Client: A phenylalanine on one helix of my target sits at the heart of a hydrophobic patch, beside a strand that a binder can pair with. The target is triosephosphate isomerase from Helicobacter pylori, and my design is a 94-residue minibinder.

Target sequence: MTKIAMANFKSAMPIFKSHAYLKELEKTLKPQHFDRVFVFPDFLGLLPNSFLHFTLGVQNAYPRDCGAFTGEITSKHLEELKIHTLLIGHSERRVLLKESPSFLKEKFDFFKSKILKLFIVLAKN

Starting binder: MSSEERKRLEFVIWYDEGRIAVIIEADSLEEVRERLRELREILGEYAKYIERVVPKSEISEEELREAEEKARRGEYRLLYDEESGIYVLIRRRR

This is the structural model for those sequences.
Amino acid sequence: MTKIAMANFKSAMPIFKSHAYLKELEKTLKPQHFDRVFVFPDFLGLLPNSFLHFTLGVQNAYPRDCGAFTGEITSKHLEELKIHTLLIGHSERRVLLKESPSFLKEKFDFFKSKILKLFIVLAKN
Amino acid sequence: MSSEERKRLEFVIWYDEGRIAVIIEADSLEEVRERLRELREILGEYAKYIERVVPKSEISEEELREAEEKARRGEYRLLYDEESGIYVLIRRRR
């Protein structure tokens, strides 16, 4: 009976409140009720990953290492932050930002060999 | 008319020894099948291992026993979501 908790902050947490929340969660979270805990702040709400009691992940990344992709988060950013968990395909990105299935496949193809944990969310909007 | 419309279905399919997780949420079994078709488009070869998605009420005892035996031998992974009453049979790559 593996129990997993996922907290996706989306774009709802102020930057410095997100930082404070992550630090407080690390101090207070005990694994009594969940085997794995995943937390996905937005990019500005991240900290360099030093957490032991939960797994820090990112809500989206561009399927390239780095380059001329103004505004995008790339795998080099994730490596620098030591973040190895990525969420792709969230319904809000597919519906609101109109990410196509082919672009989602491009993300999958790029990240499947580069990230330790990849979450793909196929949920009803 | 069936009044057995299930509450929201939610389950996780793990691939590649847990490195890749697909989270599916749907309001009906038909929507689950639609999500699995989308998954095939996205994951390609990874998605070919999903063999069957069936409610407990629609799987025969013989079919279930066969699936359980294949899972014990390591040929398949058999997932059961107790809340929705759905079995998912995944053929293992190995």

Consultant: That residue is the target's Phe108, covered at the start by the binder's Ile20, Ile42, Leu43 and Tyr46. Alongside, the binder's second strand makes backbone hydrogen bonds with target Leu118, Ile120 and Leu122. All structures and binding effects here are computed predictions, with no laboratory measurement behind them.

Client: Each candidate is compared with the best design so far, the incumbent. What does swapping binder Ile42 to Asp do?

Consultant: Computed binding goes down. Ile42, on the binder's first helix, rests against target Leu104 and Phe108. The candidate has no reliable bound structure, but a charged carboxylate is probably costly to bury against those hydrophobic side chains.

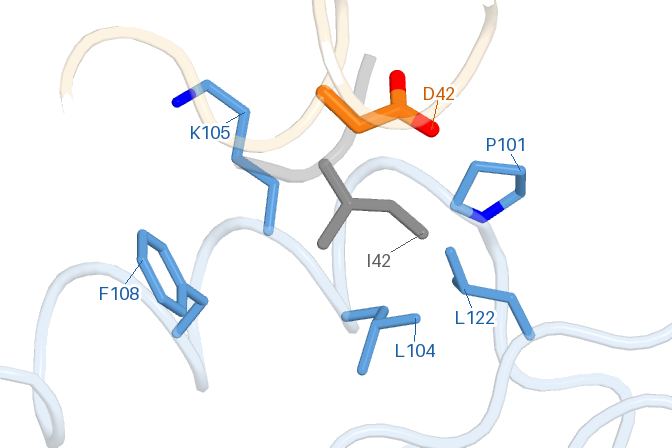
Binder Ile42 to Asp, with the old side chain gray, the new one orange, and target residues including Leu104 and Phe108 blue. In every panel, a dashed line is a polar contact in that particular model; a bond that most other predictions lack is treated as absent in the text.

Client: And Glu38 to Lys, on the same helix?

Consultant: Predicted affinity is lower. Glu38 only grazes target Leu122, and the lysine version cannot be placed with confidence. The site carries several basic residues, so reversing the charge may introduce repulsion.

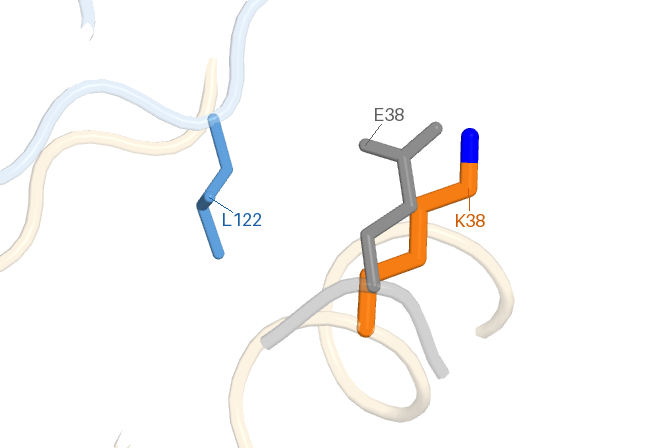
Binder Glu38 to Lys, with target Leu122.

Client: What about Gly18 to Ala, in the second strand?

Consultant: This candidate is predicted to bind more tightly and becomes the incumbent. Glycine's backbone hydrogen bond to target Lys117 gives way to faint contacts with Lys112, Ile115 and Leu116. Elsewhere, binder Ile20 picks up target Ile120 and the backbone of binder Ile42 bonds to target Lys105, while binder Trp14 and Val22 lose packing. The gain may reflect a small resettling of the interface more than the added methyl's own contacts.

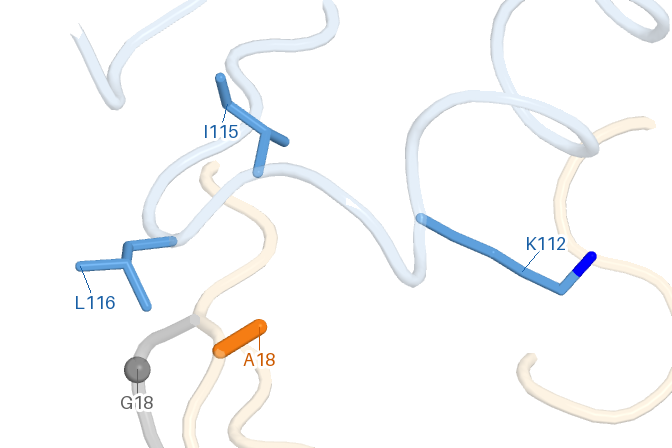
Binder Gly18 to Ala near target Lys112, Ile115 and Leu116, with the old binder laid onto the new pose.

Client: How does Val22 to Tyr fare?

Consultant: Computed binding drops sharply. Val22, midway along the pairing strand, just brushes target Ile120. No trustworthy complex emerges with tyrosine, whose ring may be too large to fit without disturbing the strand.

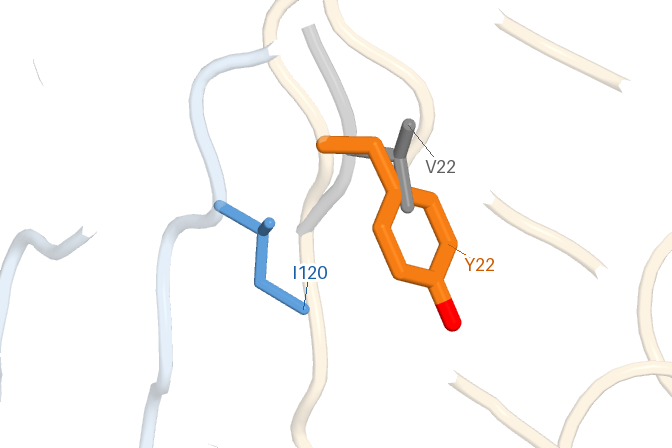
Binder Val22 to Tyr, with target Ile120.

Client: Suppose Ala18 to Val, Glu25 to Leu and Arg35 to Lys come together?

Consultant: The trio is predicted to bind more weakly. In the incumbent, Ala18 hardly meets the target, Glu25 pairs with the backbone of target Leu122 and touches Ala123, and Arg35 leans on that same leucine from the first helix. With three swaps and an uncertain placement, none can be singled out.

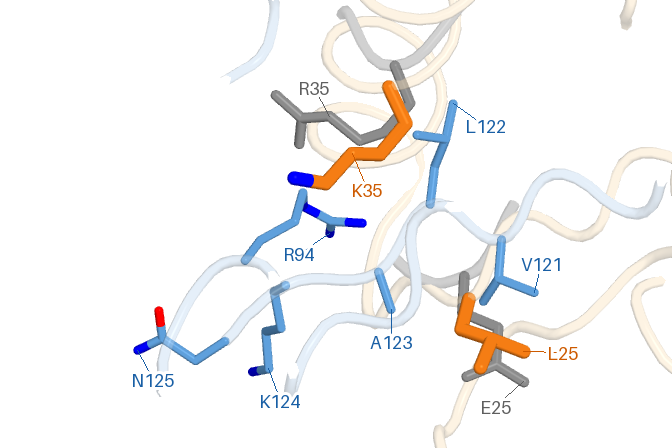
Binder Glu25 to Leu and Arg35 to Lys, near target Arg94, Leu122 and Ala123.

Client: What of Ile23 to Val with Ile24 to Met?

Consultant: Predicted affinity is far lower. Binder Ile23 lies against target Met6 and Val121 while its backbone pairs with Ile120 and Leu122; binder Ile24 only skims Leu122. The new contacts are unresolved. Valine may leave a gap, or methionine, lacking the beta branch that suits strands, may loosen this one.

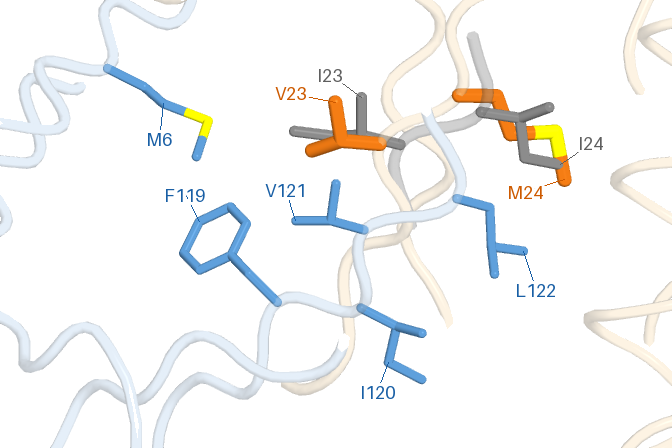
Binder Ile23 to Val and Ile24 to Met, with target Met6 and Phe119 through Leu122.

Client: And Ile42 to Gln?

Consultant: Computed binding falls steeply, and no dependable pose remains. The isoleucine covers target Leu104 and Phe108, and its backbone bonds to Lys105. Since neutral glutamine loses as well as aspartate, the likely problem is polarity on a hydrophobic patch, with or without charge.

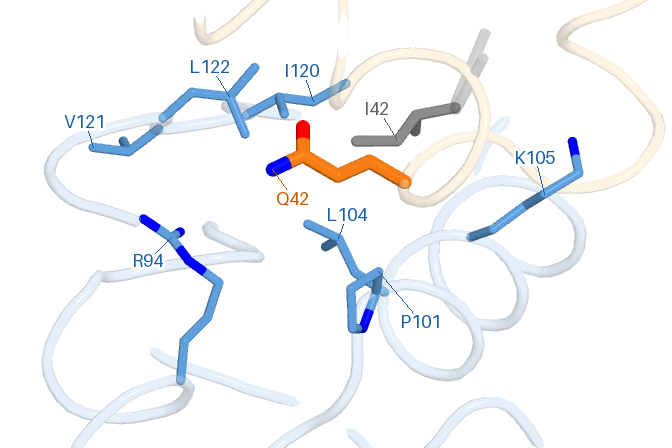
Binder Ile42 to Gln laid onto the earlier design's pose, near target Leu104, Lys105 and Leu122.

Client: What happens with Ala21 to Ile?

Consultant: Predicted affinity is higher, so the swap joins Ala18 in the incumbent. The residue keeps its backbone bonds to target Leu118 and Ile120 and its contact with Phe119, and now reaches Lys117 too. Binder Glu10 also meets target Ile4, though the bond from binder Ile42 to target Lys105 disappears. Isoleucine plausibly helps by covering more surface while favoring the strand shape.

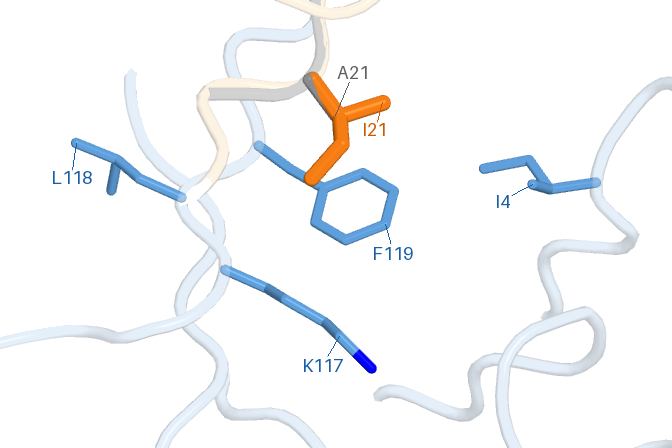
Binder Ala21 to Ile, with target Ile4, Lys117, Leu118 and Phe119.

Client: How about Ser3 to Glu plus Glu25 to Lys?

Consultant: That pair is predicted to bind much more weakly. Binder Ser3 sits in a loop with no lasting target contact, whereas Glu25 meets target Leu122 and Ala123. Location makes the lysine the likelier cause, but this candidate has no credible pose and cannot separate the two.

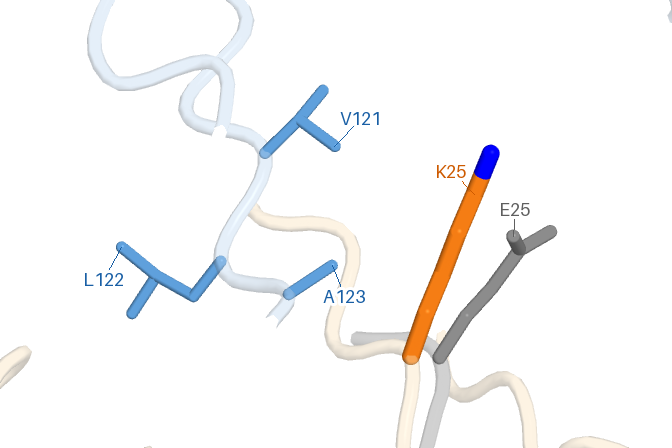
Binder Glu25 to Lys, with target Val121, Leu122 and Ala123.

Client: Ile21 to Ala together with Tyr46 to Phe?

Consultant: Computed binding goes far down, leaving the bound arrangement unclear. Alanine gives up the side chain that spans target Lys117 and Phe119. Tyr46, on the binder's second helix, lies against target Phe108 and Lys112, and phenylalanine removes its hydroxyl. The loss seems larger than simply undoing Ile21, hinting that the hydroxyl matters.

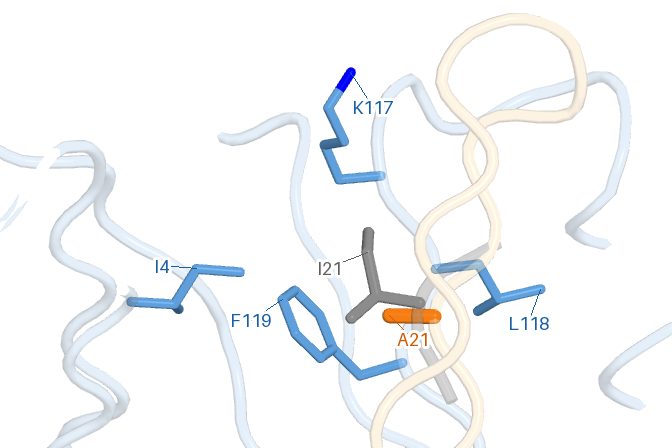
Binder Ile21 to Ala, near target Lys117 and Phe119.

Client: And Ile21 to Ala with Glu25 to Ile?

Consultant: Predicted affinity is lower. Both positions keep their backbone pairing, and Ile25 touches target Ala123 as glutamate does, but Ala21 no longer reaches target Lys117. Contacts with target Met1, Ile4 and Leu116 also go, while others form with Met6 and Ala123. Thinner packing at position 21 could account for the result, leaving the effect of Ile25 uncertain.

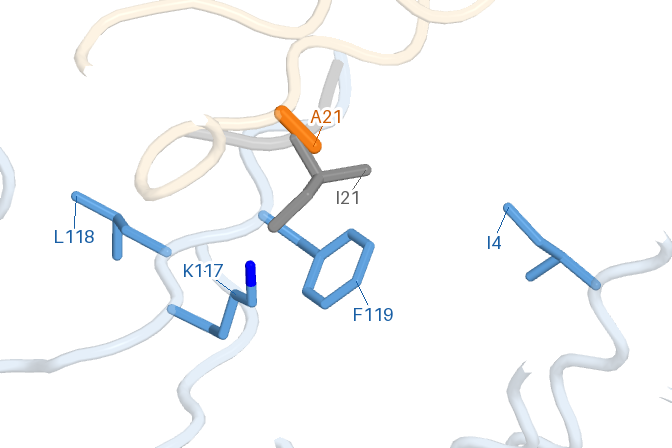
Binder Ile21 to Ala, with target Ile4 and Lys117 through Phe119.

Client: What about Arg19 to Pro with Ile21 to Ala?

Consultant: This one is predicted to bind far more weakly. Binder Arg19 pairs its backbone with target Leu116 and Leu118. Proline has no amide hydrogen to donate and fits strands poorly, so it probably disrupts that pairing, on top of the loss of Ile21. There is no firm structure to confirm this.

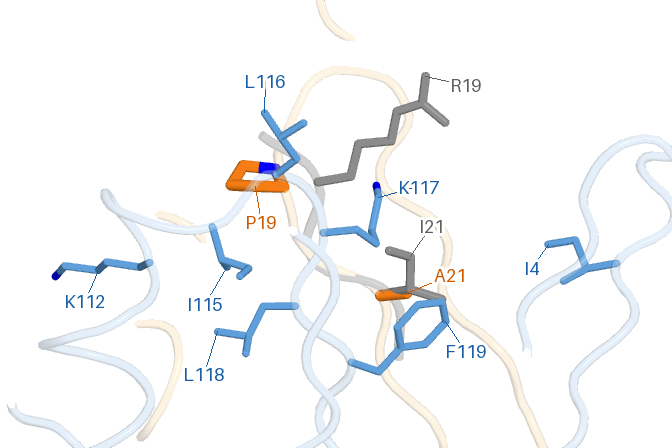
Binder Arg19 to Pro and Ile21 to Ala, near target Leu116 through Phe119.

Client: What does Glu25 to Lys do alone?

Consultant: Computed binding goes down heavily, so the lysine suffices without the Ser3 swap. It keeps the backbone bond to target Leu122 and the contact with Ala123. Farther along the strand, binder Ala18 and Arg19 trade contacts with target Leu116 for hydrogen bonds to Lys117 and Lys112. These shifts hardly explain so large a loss; repulsion from target Lys124 is one possibility.

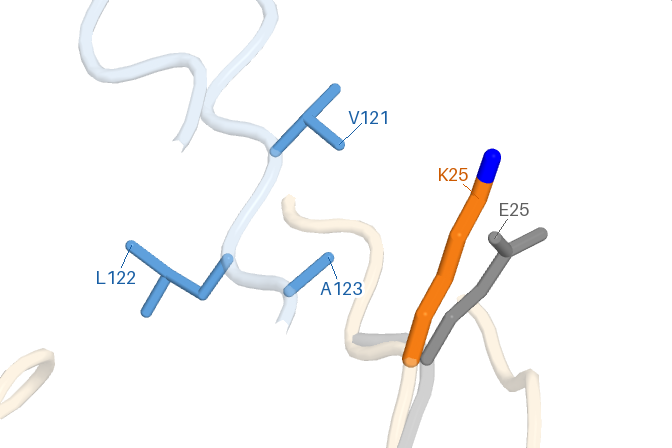
Binder Glu25 to Lys, beside target Val121 through Ala123.

Client: And Glu41 to Tyr, on the first helix?

Consultant: Predicted affinity is essentially unchanged, and the incumbent stays. Glutamate scarcely reaches target Lys105, while tyrosine lies against both it and Pro101. Binder Arg19 also gains a salt bridge to target Asp35. The added contacts may merely offset the loss of an acid near a lysine.

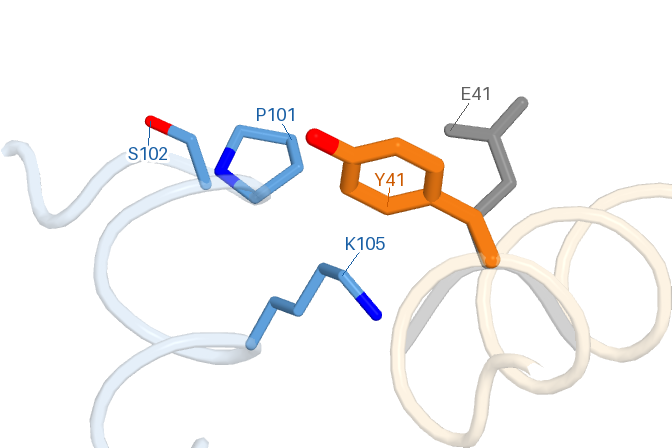
Binder Glu41 to Tyr, with target Pro101, Ser102 and Lys105.

Client: What if Trp14 to Glu accompanies Glu41 to Tyr?

Consultant: Computed binding goes up, and both swaps are carried forward. Tyr41 covers target Pro101, Ser102 and Lys105, with a backbone hydrogen bond to that lysine. Position 14, on the binder's first strand, has no persistent target contact before or after. As tyrosine alone is neutral, Glu14 appears to make the difference in its company. Direct contacts don't say why, though extra negative charge may suit this basic site.

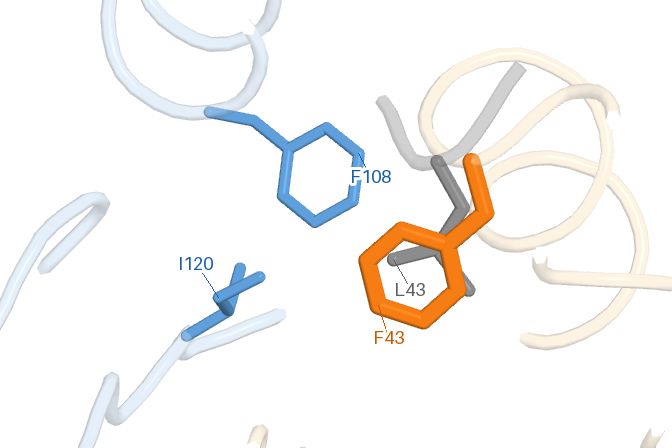
Binder Leu43 to Phe, with target Phe108 and Ile120.

Client: Set against the incumbent that precedes that pair, with Trp14 and Glu41 still in place, how do Arg8 to Ser, Leu43 to Phe and Asp81 to Ser fare together? That candidate comes just before the pair in the order tried.

Consultant: Predicted affinity is much lower, with no convincing complex. Arg8, on the binder's first strand, has no stable target contact; Leu43, on its first helix, meets target Phe108; and Asp81, on its fourth strand, forms a salt bridge with target Lys3. Crowding at Phe108 and losing the bridge are both plausible causes, but neither is isolated. These swaps are dropped, and it is Trp14 to Glu with Glu41 to Tyr that then supplies the new incumbent.

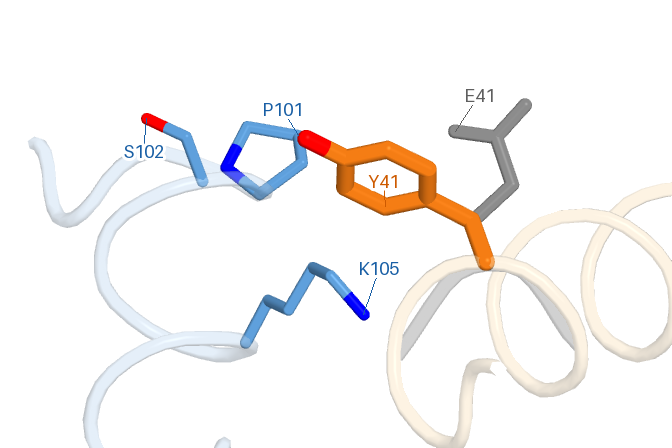
Binder Glu41 to Tyr, beside target Pro101, Ser102 and Lys105.

Client: From there, what about Val12 to Thr, Ala18 to Gly and Asp27 to Tyr?

Consultant: The candidate is predicted to bind more tightly and takes over as incumbent. Position 12 has no steady target contact either way, Gly18 touches target Leu116 more lightly than alanine, and Tyr27, in a loop, gives up a salt bridge with target Lys124. The gains appear on the first strand, where binder Arg8 and Glu10 add hydrogen bonds and packing with target Lys3 and Ile4. The benefit may therefore be indirect, and no single swap can claim it.

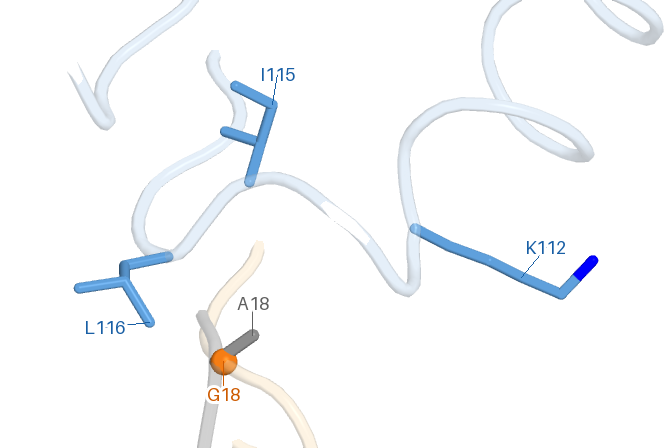
Binder Ala18 to Gly, with target Lys112, Ile115 and Leu116.

Client: Which design is best overall?

Consultant: That one, with a confidently modelled interface and predicted affinity far above the start. It carries Val12 to Thr, Trp14 to Glu, Ala21 to Ile, Asp27 to Tyr and Glu41 to Tyr, with position 18 back at glycine.

Final binder: MSSEERKRLEFTIEYDEGRIIVIIEAYSLEEVRERLRELRYILGEYAKYIERVVPKSEISEEELREAEEKARRGEYRLLYDEESGIYVLIRRRR

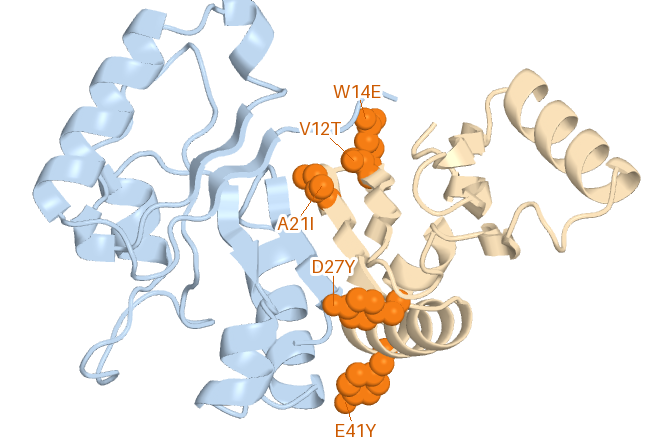
The final complex, with the target pale blue, the binder pale orange and side chains that differ from the start as orange spheres.

Client: So what does this target want from a binder?

Consultant: The predictions favor an unbroken strand whose positions 19, 21, 23 and 25 pair with the target backbone from Leu116 to Leu122, with isoleucines at 21 and 23 covering target Phe119 and Val121. Around target Phe108, they favor the binder's hydrophobic Ile20, Ile42 and Leu43 together with Tyr46. At the rim, acids seem to suit: binder Glu38 pairs with target Arg94, and binder Asp81 and Glu83 with target Lys3. Tyr41 is favored alongside Glu14.

They argue against polar residues at binder position 42, a bulky ring at 22, and lysine at 25 or 38. Less certainly, because the swaps come in groups, they discourage proline in the pairing strand, trimming Ile23 or Tyr46, and enlarging Leu43.